The target is a SEL1-like repeat protein from Arsenophonus nasoniae.

Target sequence: MLKAIDYYDKAYRIGGNKIFAAIDSLFVIYFYGKRGVQQDLNKAKHYIEIAAKNGSQKHQHFLTNWDTHVFLLKTQQGSDKCLEKNRDDPKWVNKCIQRSEKEIAEYIEKNKATQSEKWQENSYQDLSD

Starting binder sequence: SRRRRLRRFLRKRAEELKEEMKKAKTPEENIRIRFALQQLLTIAEKIPEMRDLADFIFDIKAN

All structures and binding effects described here were predicted by computation, not measured in a laboratory.

The first mutant carried E28Q, early in the binder's second helix, where the glutamate rested against target I108. Predicted binding was essentially unchanged, so the starting design remained the reference. The glutamine kept I108 and also reached target Q115 and W119, to no evident benefit. The negative charge appeared dispensable.

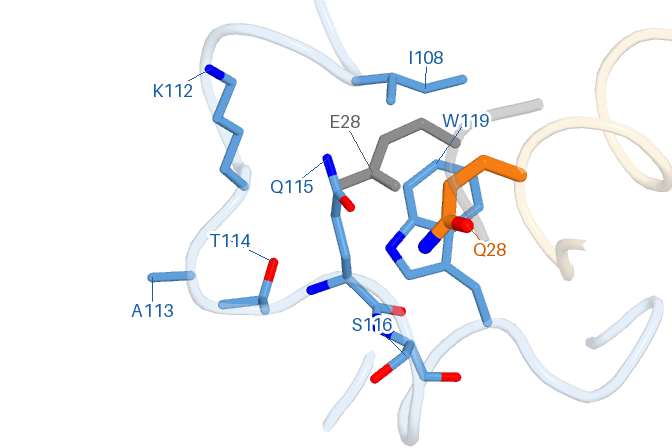
Binder edit E28Q near target I108, Q115 and W119, with the old side chain gray, the new one orange and target residues blue. Throughout, dashed lines are the polar contacts of just the one model drawn; the description keeps to bonds found in a majority of the models.

E28I replaced the same glutamate, lying against target I108, with a branched hydrocarbon. This mutant was predicted to bind worse and was dropped. The isoleucine still met I108 but found no new partner, so hydrophobicity alone was evidently not enough here.

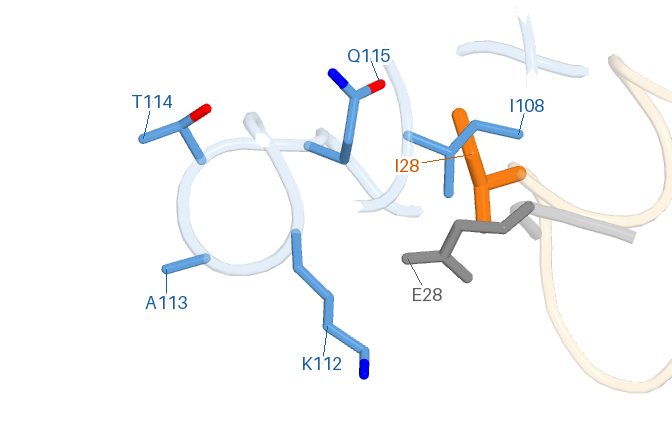
Binder edit E28I, with target I108, K112 and Q115.

The next mutant combined F35Y and I43E in the second helix. Binder F35 had nestled among target T75, Q76, S100 and I104, while I43 leaned on target L83. The predicted effect was strongly negative, and the binder could not be placed reliably. Burying a hydroxyl or pressing a carboxylate against leucine could each be costly, but their effects could not be separated.

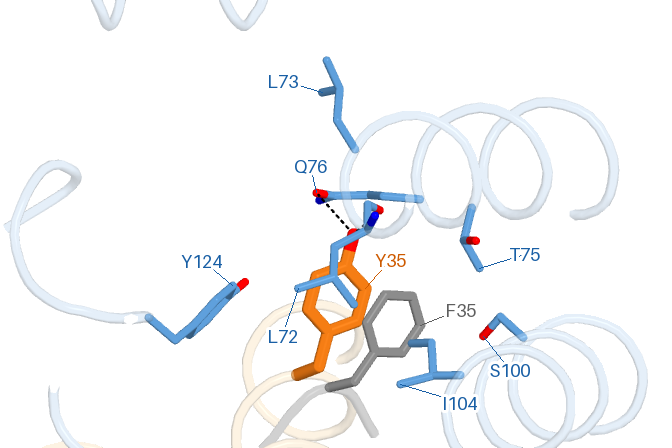
Binder edit F35Y, with target T75, Q76, S100 and I104.

I31E put an acid in place of the second-helix isoleucine that packed against target W119. Predicted binding was weaker, and the mutant gave no dependable pose. A short, charged side chain was probably a poor cover for the tryptophan ring.

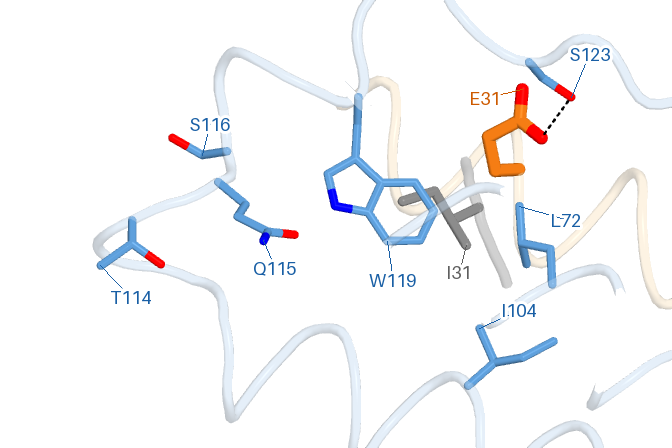
Binder edit I31E, with target L72, I104 and W119.

R34V shortened a second-helix arginine that had no persistent contact with the target. The mutant was predicted to bind worse. The valine made no lasting contact either, leaving the loss unexplained by the interface, although valine's lower helix propensity may have contributed.

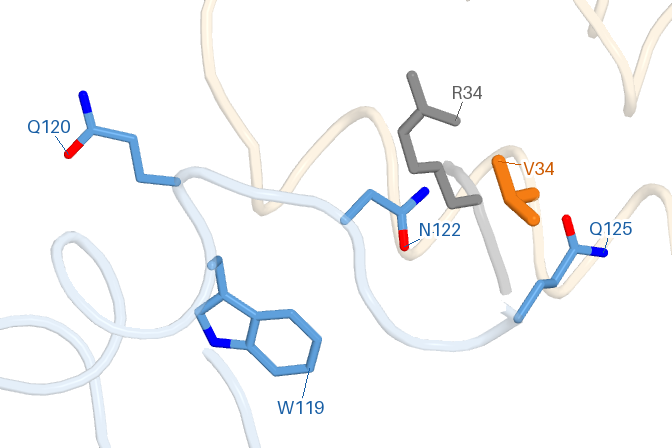
Binder edit R34V, with target W119, Q120, N122 and Q125.

F35Q, made alone, exchanged the ring seated among target T75, Q76, S100 and I104 for a flexible amide. Predicted binding was much weaker, and the binder's position became uncertain. The ring's nonpolar bulk was probably an anchor for the second helix.

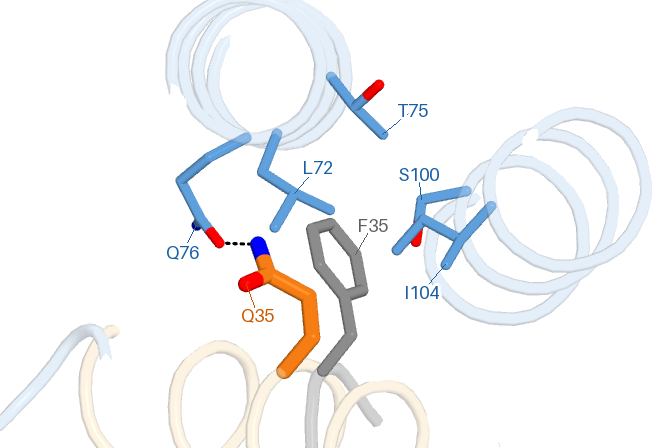
Binder edit F35Q, with target L72, T75, Q76, S100 and I104.

Further along that helix, T42N changed a threonine that only grazed target Q76, D80 and R87. The predicted effect was positive, and this mutant became the reference. The asparagine brushed Q76 and D80 and no longer reached R87. A small amide suits such a polar rim, but these faint contacts did not account for the gain.

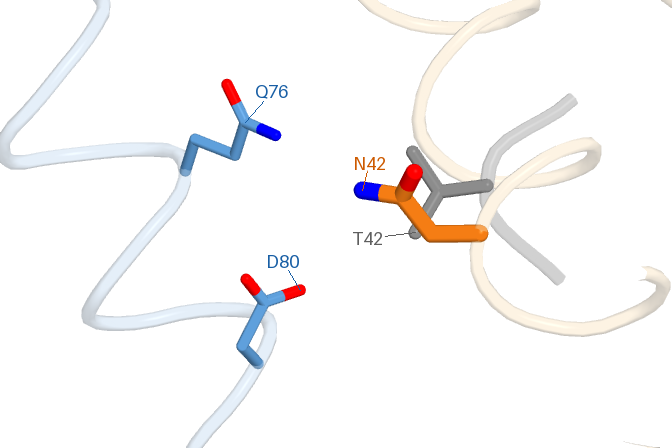
Binder edit T42N, with target Q76 and D80.

R3N and P27I were then made together. In the binder's first helix, R3 formed a salt bridge with target D88; at the start of the second, P27 lay against target W119 and Q120. The mutant was predicted to bind much worse. N3 scarcely reached D88, and I27 kept only W119, although binder F9 picked up target V93. Losing the charge pair or the proline's fit could have been responsible.

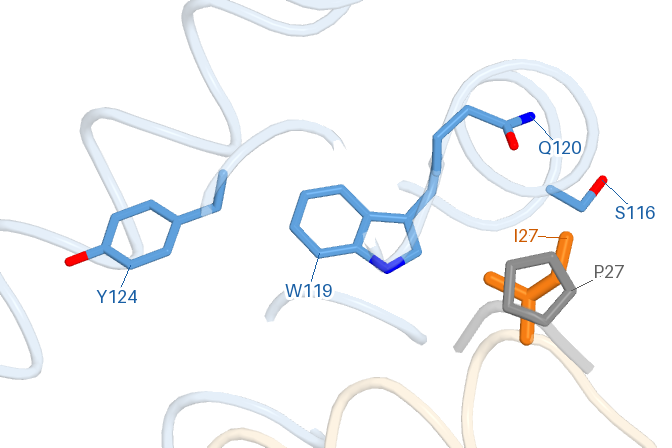
Binder edit P27I, with target S116, W119, Q120 and Y124.

Another mutant paired T26L with Q39Y. Binder T26, in the loop between the helices, had no regular target partner, whereas Q39 hydrogen-bonded to target S79 and S100 and touched I97. Predicted binding was weaker. L26 stayed clear of the target. Y39 packed against target S79, C96, I97 and S100, trading the serine hydrogen bonds for one to the C96 backbone. Binder E28 and I31 gained contacts, but F35 lost target T75, Q76 and S100. The tyrosine may have displaced that anchor, though the loop edit could also have mattered.

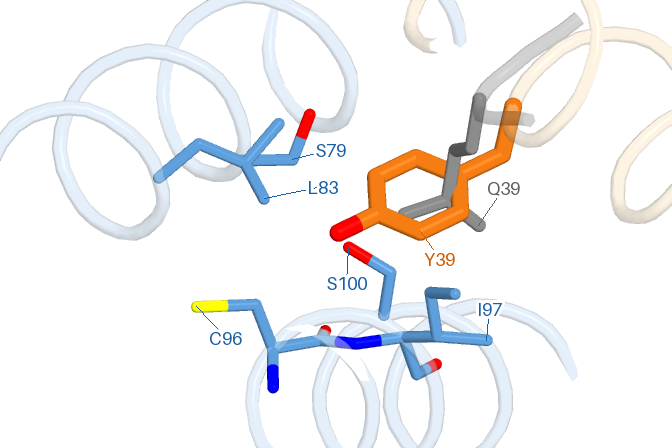
Binder edit Q39Y, with target S79, C96, I97 and S100.

N63Q lengthened the binder's C-terminal residue, which had no stable hold on the target. The predicted effect was neutral, and the reference stood. The glutamine was equally unengaged, as might be expected at a loose chain end.

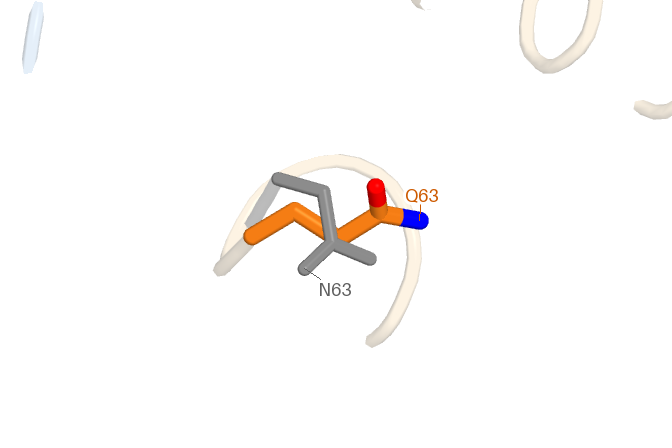
Binder edit N63Q, with no target residue close enough to draw.

R3N was next combined with L40F. Binder R3 had paired with target D88, and L40, in the second helix, just brushed target I97. Predicted binding was far weaker, with no trustworthy placement of the binder. Both mutants containing R3N had thus fared badly, suggesting that the salt bridge mattered. R3N was never made alone, however, and crowding by the phenylalanine remained possible.

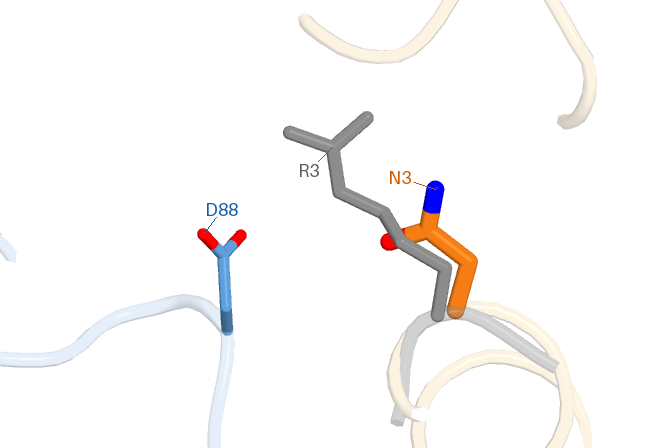
Binder edit R3N, with target D88.

P27K and N30D introduced charges near the start of the second helix, where P27 sat against target W119 and Q120 and N30 had no consistent partner. This mutant was predicted to bind far worse. K27 only skimmed W119, and D30 lay near the likewise negative target E121, while binder A36 gained contact with target E101. Lost packing and charge repulsion were both plausible causes.

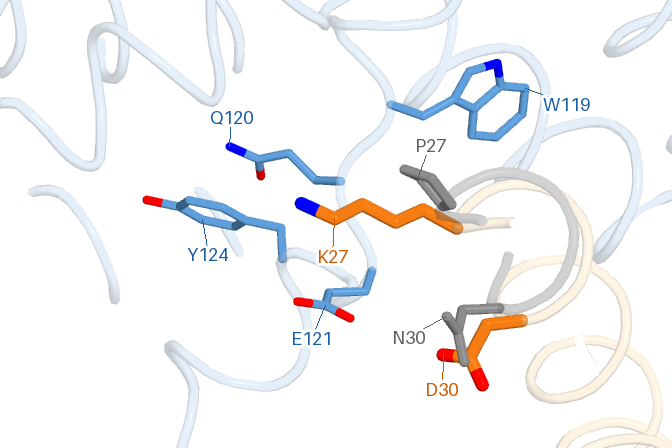
Binder edits P27K and N30D, with target W119, Q120, E121 and Y124.

R2K and A36T altered one residue in each helix. Binder R2 hovered by target N86, D88, D89 and P90, and A36 made marginal contact with target E101. Predicted binding was stronger, and both edits entered the reference. K2 only grazed D88 and P90, but T36 packed against E101 and hydrogen-bonded to it. Binder R32 also met E101, and F9 added target P90 and V93. A hydroxyl donating to the carboxylate was an attractive explanation, though neither edit was tested alone.

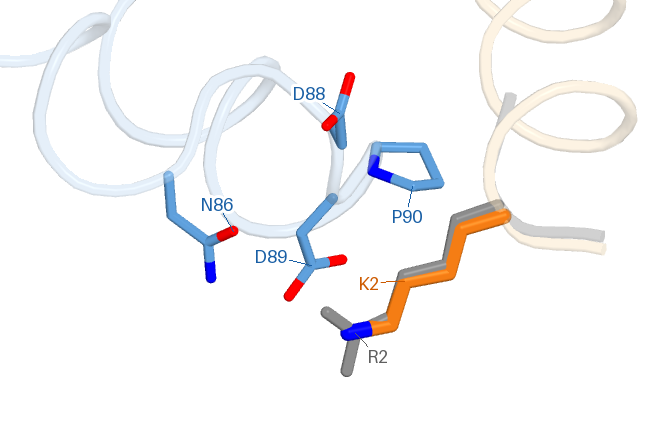
Binder edit R2K, with target N86, D88, D89 and P90.

I31R placed a long, basic side chain where the isoleucine now touched target L72 and W119. The mutant was predicted to bind about as well as the reference and was not kept. The arginine gave up L72, retained W119 and hydrogen-bonded to target Q125. Binder R32 moved from target E101 to I104, and F35 lost target S100. Unlike the earlier glutamate, arginine can lie favorably along an aromatic ring, which may explain why it was tolerated.

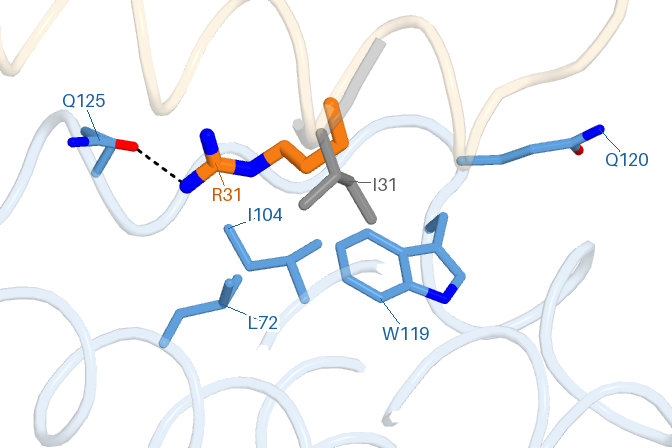
Binder edit I31R, with target L72, W119 and Q125.

E28V replaced a glutamate that, in the current reference, contacted target I108 and W119. This mutant was predicted to bind better and became the reference. The valine kept both partners, and binder I31 also reached I108. Compact nonpolar packing may have let these residues sit closer together. Isoleucine's earlier setback could reflect its extra bulk, although it was tested in a different background.

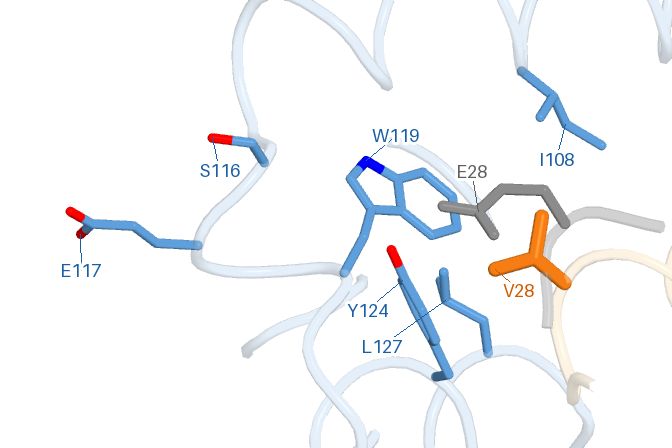
Binder edit E28V, with target I108, S116 and W119.

F9Y added a hydroxyl to the first-helix ring lying across target P90, V93, N94 and I97. Predicted binding hardly changed, and the phenylalanine was retained. The tyrosine preserved that packing and hydrogen-bonded to N94, while binder V28 picked up target S116. The new bond may simply have replaced one to water.

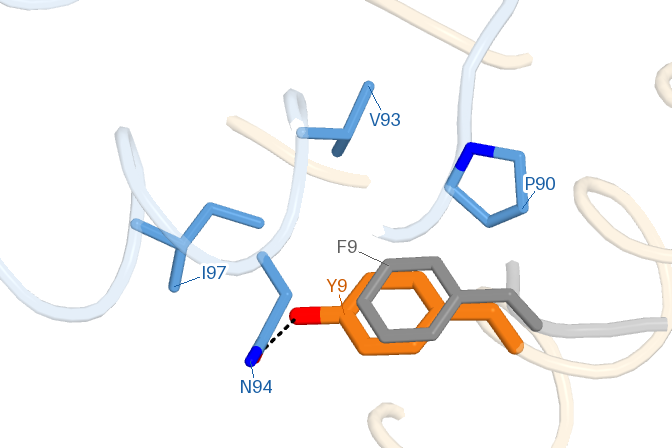
Binder edit F9Y, with target P90, V93, N94 and I97.

The best design overall carried R2K, E28V, A36T and T42N. It was predicted to bind far better than the starting design, with a confidently modelled interface.

Final binder sequence: SKRRRLRRFLRKRAEELKEEMKKAKTPVENIRIRFTLQQLLNIAEKIPEMRDLADFIFDIKAN

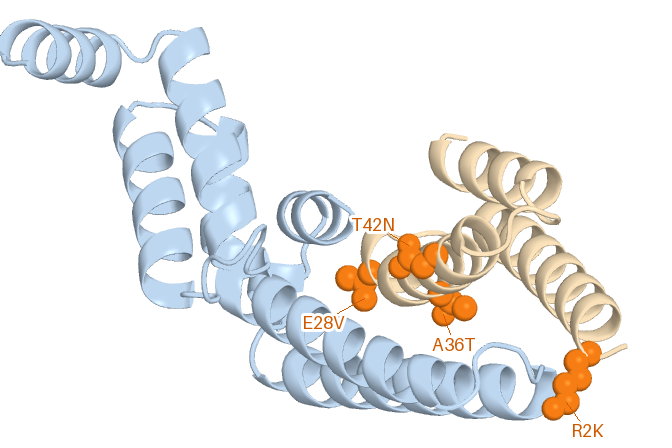
The whole final complex, with the target pale blue, the binder pale orange and side chains that differ from the start as orange spheres.

For this target, the predictions favor a nonpolar core bordered by matched polar groups. On the binder's second helix, they favor phenylalanine at 35 against target L72, T75, Q76, S100 and I104, and valine at 28 with isoleucine at 31 over target I108 and W119, though arginine was tolerated at 31. On the first helix, L6 and an aromatic residue at 9 cover target P90 and V93, while binder I43 covers target L83 from the second.

Among the polar contacts, the best model pairs binder R3 with target D88, surrounds target E101 with binder R13, R32 and T36, and bonds binder Q39 to target S79. Asparagine is preferred to threonine at binder position 42. Binder K46 remains near the like charge of target R87, and changing it was never tested.

The predictions argue against glutamine at binder position 35, glutamate at 31, isoleucine at 28 and valine at 34. More tentatively, since the evidence came from paired edits, they discourage replacing binder R3 or P27, enlarging binder Q39 or L40, and placing acids beside target L83 or E121.